The target was an acetyltransferase (GNAT) family protein.

Target sequence: MISALAGEPAAQHHIRARWDTQQSDDGVYLIAERDGEIVGQTILLRRSKYDELRADADPAEINALQAYVRRHGIGTAIIRAAEAIAAGEWNRSAIGLAVGLDNDPARALYERLGYEPWSGPHLLDYWTEQAADGSVVRTHNDPCEYLIKTF

Starting minibinder: MTITVDKEKGIIEIFMKLKSQEEMEKLKKIIEELRKILKKNGYALTIVYGSFLLVLLTIMPATKKNQ

Backbone model:
């Protein structure tokens, strides 16, 4: 239950978003385990949260990917699972994600996996930091590049 | 069930959709024993699973081989 995480305010916001996704049919929560340990996680959305993407390629979307990916292969495994679900279970024609402009390691990983820059403009990735009581501490609008892979 | 093999990197991926939570529990027990055998032979097993009985197993060398 999310309420048991009162001591981790920023984590509660992200967990609440993931929980809400699981309570609707908007996507799935993916967990990676290796050697009995959780080593990564993501939310896979059926459709991009960005209106610009919905109006164009309308891809499925990898969101909040957290992998201890400095270990070889963890991020790849999560991304490949997301692709198999989007293409095979959801019959989506494309999958994508936003990557921070200064995140070269993530960009390089996705490019190796066949992702390419979306032809549209850079996007603003909106998210909020929240205090323990759920109030907004800070709002972020991080410029990002959207990467997309067609199936 | 879909199986993908990358012979160049020595990677096997197995994607499954299970029929029940009972099957998931049985699979997890099998995975624990398989992980031990693979580890002894220099391979790592990673499982990615979701809330809808969706599972990806990835078997790969535990350390990068010269490529």
């Amino acid at each position: 239950m999310i309420s048991a995480l009162a001591g981790e305010p920023a984590a509660q916001h992200h967990i609440r978003a993931r929980w809400d996704t699981q309570q609707s049919d908007d996507g799935v929560y993916l967990i990676a385990e290796r050697d009995g340990e959780i080593v990564g996680q993501t939310i896979l959305l059926r459709r991009s949260k960005y209106d610009e993407l919905r109006a164009d390629a309308d891809p499925a979307e990898i969101n909040a990917l957290q992998a201890y990916v400095r270990r070889h292969g963890i991020g790849t495994a999560i991304i490949r699972a997301a692709e198999a679900i989007a293409a095979g279970e959801w019959n989506r024609s494309a999958i994508g994600l936003a990557v921070g402009l200064d995140n070269d390691p993530a960009r390089a990983l996705y490019e190796r996996l066949g992702y390419e820059p979306w032809s549209g403009p850079h996007l603003l990735d909106y998210w909020t930091e929240q205090a323990a009581d759920g109030s907004v501490v800070r709002t972020h609008n991080d410029p990002c590049e959207y990467l997309i892979k067609t199936f | 069930m879909t199986i993908t093999v990358d012979k160049e990197k020595g990677i096997i991926e197995i994607f499954m959709k299970l029929k029940s939570q009972e099957e998931m529990e049985k699979l997890k027990k099998i995975i624990e024993e398989l992980r031990k055998i693979l580890k002894k032979n220099g391979y790592a097993l990673t499982i990615v699973y979701g809330s809808f009985l969706l599972v990806l197993l990835t078997i790969m060398p535990a350390t990068k081989k010269n490529q």

All structures and outcomes below were computed, and none was measured in an experiment.

## Round 1: F15P

In this binder, F15P left predicted binding about the same. The binder's Phe15, on strand 2, had rested against the target's Ala84, Ile85 and Glu89, whereas proline made no stable contact. The contacts did not explain why this loss was tolerated. The starting design remained the template, the best design so far.

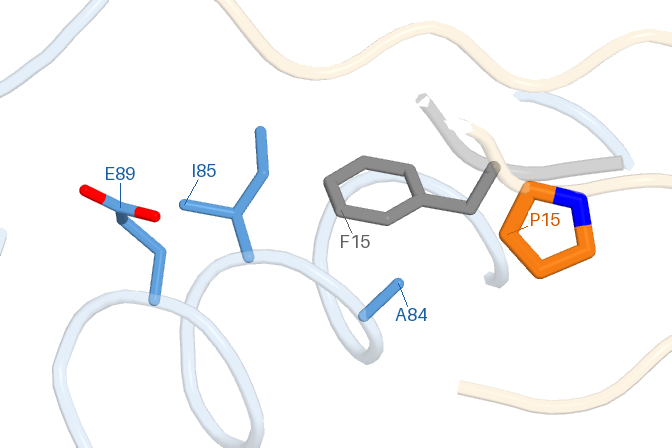
F15P near the target's Ala84, Ile85 and Glu89, with the old side chain gray, the new one orange and target residues blue. Only one of the repeated predictions is pictured each time, with dashes for its possible hydrogen bonds; only those that persist from model to model count as bonds in the text.

## Round 2: I47V

Judged against the template, the I47V variant's predicted hold was far firmer. Both residues joined binder strand 3 to the target's Glu33 through a backbone hydrogen bond, but valine gave up isoleucine's packing there. The binder's Tyr49 also lost its packing against target Ile31 and its hydrogen bond to Glu33. A smaller side chain may have let the strands pair more comfortably. I47V was carried forward.

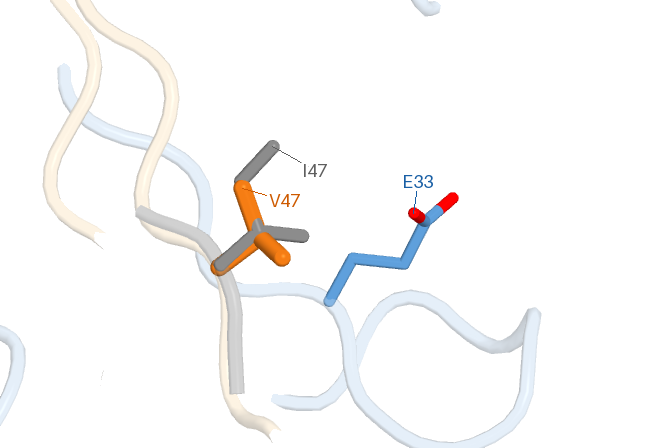
I47V beside the target's Glu33.

## Round 3: Y49F

The prediction placed Y49F below the template. Removing the hydroxyl from this strand 3 residue preserved its backbone bond to target Ile31 and its packing against Glu33, and added contact with Trp19. However, the binder's Met60 left target His72 and Gly73, which may have outweighed that gain.

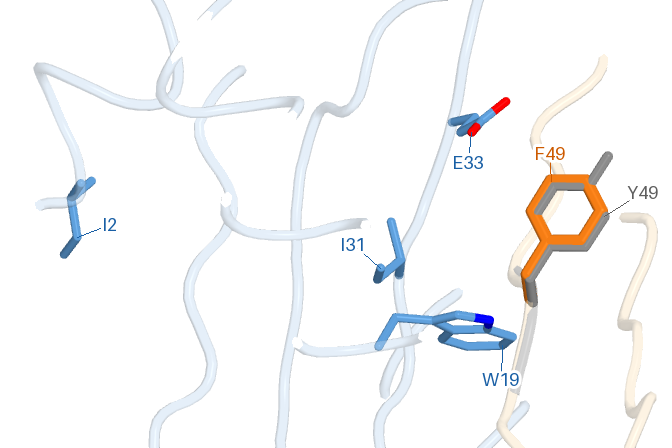
Y49F with the target's Ile2, Trp19, Ile31 and Glu33.

## Round 4: Y49S

Y49S reduced predicted binding. Serine kept the backbone bond to target Ile31 but no longer lay against Glu33, probably because it was too short. The binder's Met60 also lost touch with target His72.

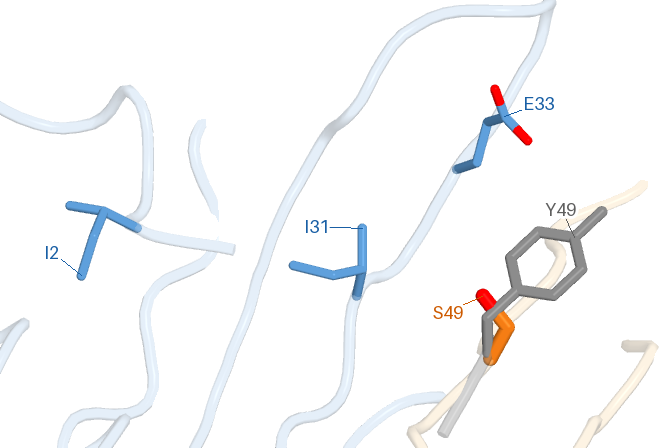
Y49S with the target's Ile2, Ile31 and Glu33.

## Round 5: R35K and V47Y

With R35K and V47Y together, the modelled hold was far looser than the template's. On binder helix 1, Lys35 only grazed target Asp35, where arginine had packed. Tyrosine at binder position 47 added packing and a hydrogen bond with target Glu33, while the binder's Phe15 lost target Ile85 and Glu89. Neither mutation could be blamed separately.

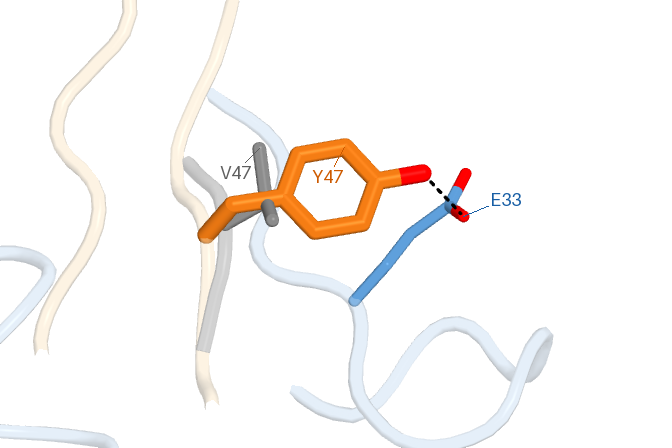
V47Y beside the target's Glu33.

## Round 6: V47Y and S51F

The computed ranking put V47Y with S51F far below the template. The binder's Tyr47 again added contacts with target Glu33. In the binder's loop, Phe51 reached target Trp19 but lacked serine's backbone bond to Tyr29. Both pairs containing V47Y fared badly, casting suspicion on it, but it was never tested alone.

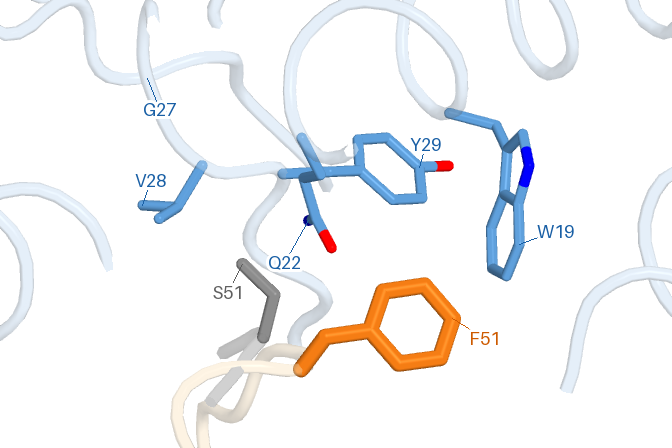
S51F among the target's Trp19, Gln22, Val28 and Tyr29.

## Round 7: L56W

In this binder, L56W sharply reduced predicted binding. Leucine on strand 4 had nestled against Arg80 and Ala81 of a target helix, and tryptophan kept both while reaching Ala84. The contacts alone did not explain the drop, though the large ring may have been too bulky against the helix.

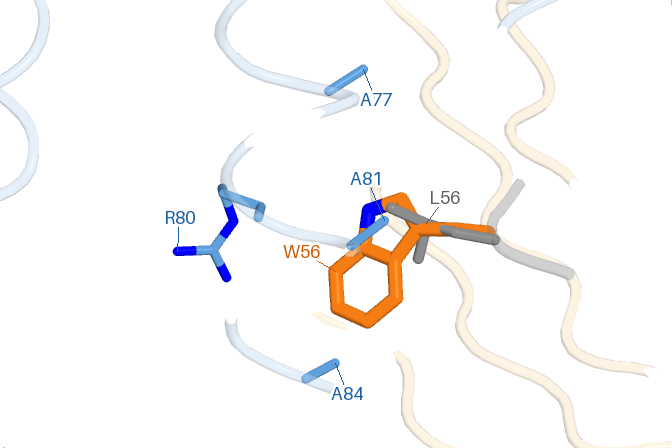
L56W with the target's Ala77, Arg80, Ala81 and Ala84.

## Round 8: L54H

The L54H variant was predicted to hold the target more firmly than the template did. Leucine on strand 4 had touched target Ile85 and Glu89. Histidine kept Ile85, added Val28 and hydrogen-bonded to Glu89. A ring that can both pack and donate a hydrogen bond plausibly suited this partly nonpolar, partly acidic patch. L54H joined I47V in the template.

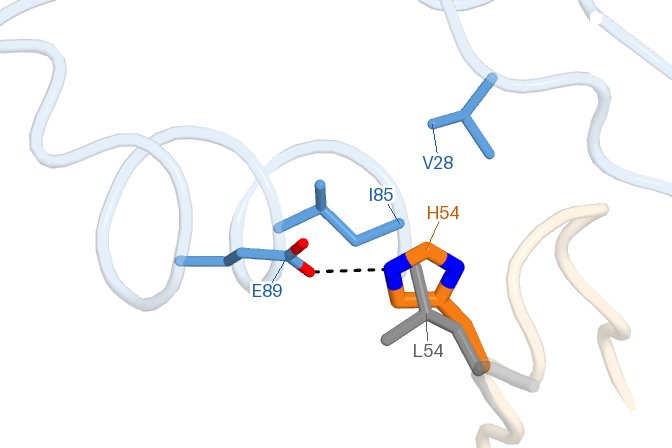
L54H with the target's Val28, Ile85 and Glu89.

## Round 9: F52E

The prediction placed F52E about level with the template. Phenylalanine in the binder's loop had touched target Gln22 and Val28. Glutamate kept only Val28 and brought its negative charge near the target's Glu89. Any repulsion apparently mattered little.

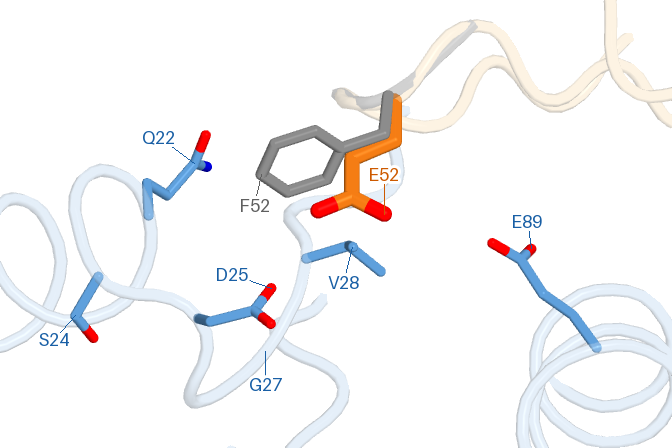
F52E near the target's Gln22, Val28 and Glu89.

## Round 10: K64L

K64L did not appreciably alter predicted binding. Lysine on binder helix 2 had no lasting contact with the target, and leucine merely brushed its His72. The template stayed unchanged.

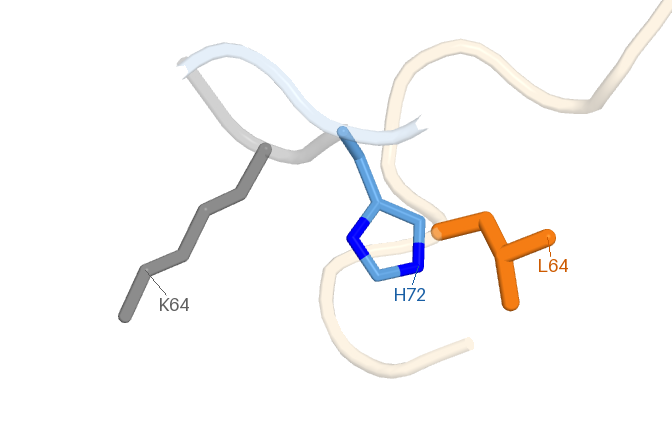
K64L near the target's His72, with the old binder laid onto the new pose.

## Round 11: S51A

Compared with the template, S51A had a far looser modelled hold. Alanine kept the backbone pairing with target Tyr29 but lacked the hydroxyl that had made a further bond to that residue's backbone. Its packing moved from target Gln22 and Tyr29 to Val28, and the binder's His54 lost its hydrogen bond to target Glu89. The hydroxyl probably helped position the whole loop.

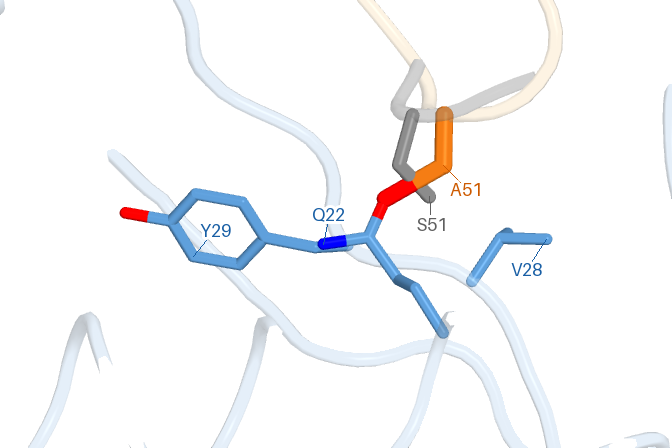
S51A with the target's Gln22, Val28 and Tyr29.

## Round 12: S51P

S51P fell far below the template in the computed ranking. Proline, which has neither a hydroxyl nor a backbone NH, lost the hydrogen bonding to target Tyr29. New nonpolar contacts with target Val28, Leu30 and Ile85 apparently could not compensate.

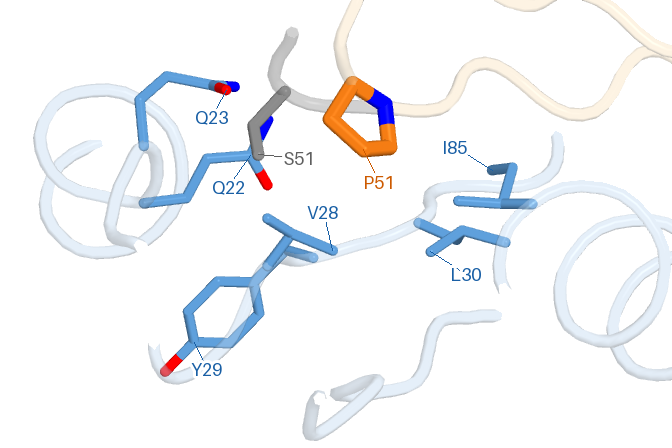
S51P among the target's Gln22, Val28, Tyr29, Leu30 and Ile85.

## Round 13: F52H

In this binder, F52H left predicted binding essentially unchanged. Like glutamate earlier, histidine kept contact with target Val28 and gave up Gln22, suggesting that this loop position made few demands on its side chain. The template retained phenylalanine.

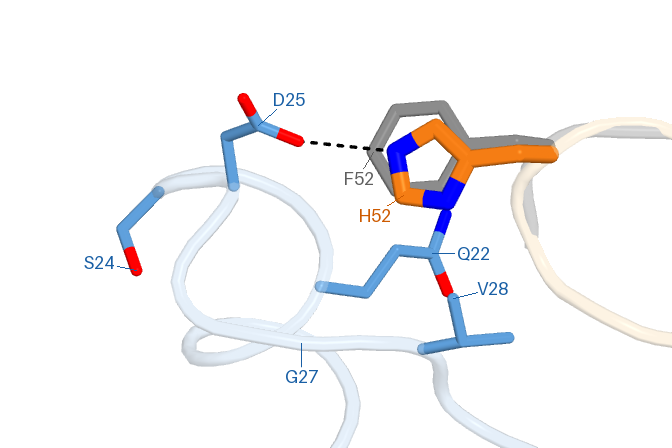
F52H near the target's Gln22, Ser24 and Val28.

## Round 14: K64L and K65A

Judged against the template, K64L with K65A gave a firmer predicted hold. Neither lysine had engaged the target steadily. Now the binder's Leu64 lay against target His72, while the backbone of its Ala65 hydrogen-bonded to target Arg34 and His72. Since K64L alone had been neutral, adding K65A made the difference, although it may have needed the leucine. Removing positive charge perhaps eased the approach to Arg34. Both mutations entered the template.

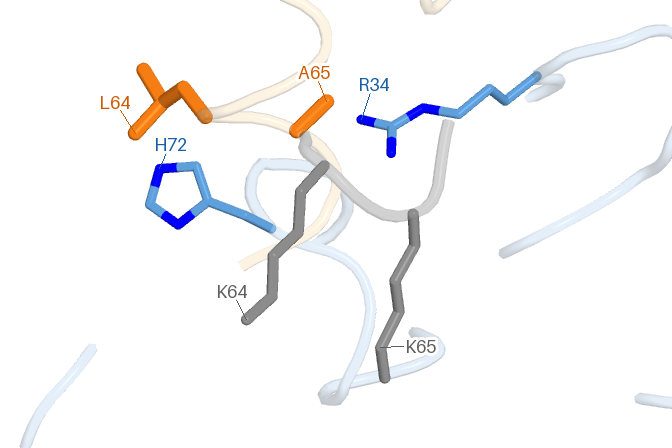
K64L and K65A near the target's Arg34 and His72, with the old binder laid onto the new pose.

## Round 15: S51P

On the updated template, S51P was predicted to rank far lower. The binder's Ser51 had hydrogen-bonded to target Gln22 as well as Tyr29. Proline traded those bonds for packing against Val28, Leu30 and Ile85, again suggesting that nonpolar contact could not replace this polar anchor.

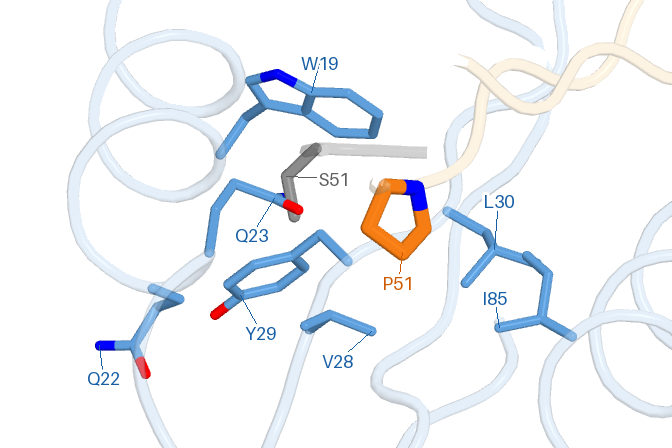
S51P among the target's Trp19, Gln22, Val28, Tyr29, Leu30 and Ile85.

## Round 16: Y49I

Y49I reduced predicted binding. Like serine, isoleucine preserved the backbone bond to target Ile31 but lost the packing against Glu33. Phenylalanine had kept that packing and still fared worse, so the contacts did not fully explain the preference for tyrosine.

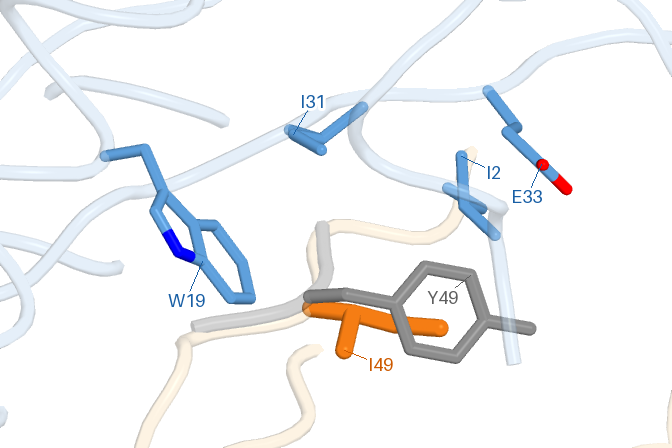
Y49I with the target's Ile2, Trp19, Ile31 and Glu33.

## The design and its interface

The best design carried I47V, L54H, K64L and K65A. It ranked far above the start in predicted binding, with a confidently modelled interface.

Final sequence: MTITVDKEKGIIEIFMKLKSQEEMEKLKKIIEELRKILKKNGYALTVVYGSFLHVLLTIMPATLANQ

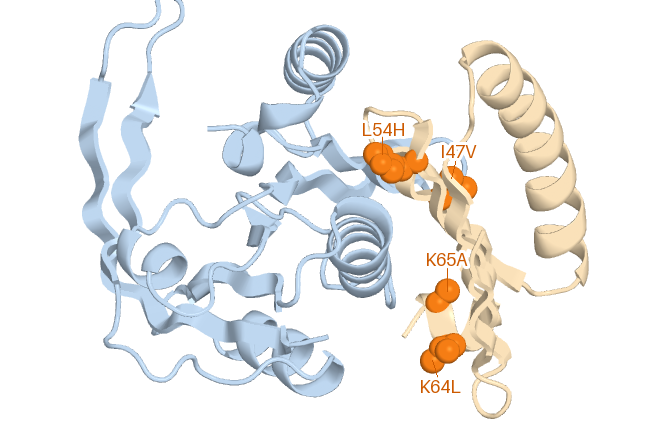
The final complex, with the target pale blue, the binder pale orange and side chains that differ from the start as orange spheres.

The predictions favored a binder whose strand 3 paired with the target's backbone at Ile31 and Glu33. On that binder strand, compact Val47 and aromatic Tyr49 did best, while Val48, never varied, sat among target Leu30, Ala32, Ala77, Ile78 and Ala81. In the following loop, serine was strongly preferred at binder position 51, probably for its hydrogen bonds to target Tyr29.

Against the target's helix, the predictions favored a hydrogen-bonding histidine at binder position 54 and a moderately sized leucine at 56. The binder's Glu13 and Lys17 formed salt bridges with target Arg80 and Glu89, though their importance was untested. Near target Arg34 and His72, leucine and alanine at binder positions 64 and 65 were preferred to two lysines.

Binder positions 15 and 52 tolerated the substitutions tried. The predictions argued against replacing Ser51 or Tyr49, and against extra bulk at 47 or 56, even when it added contacts.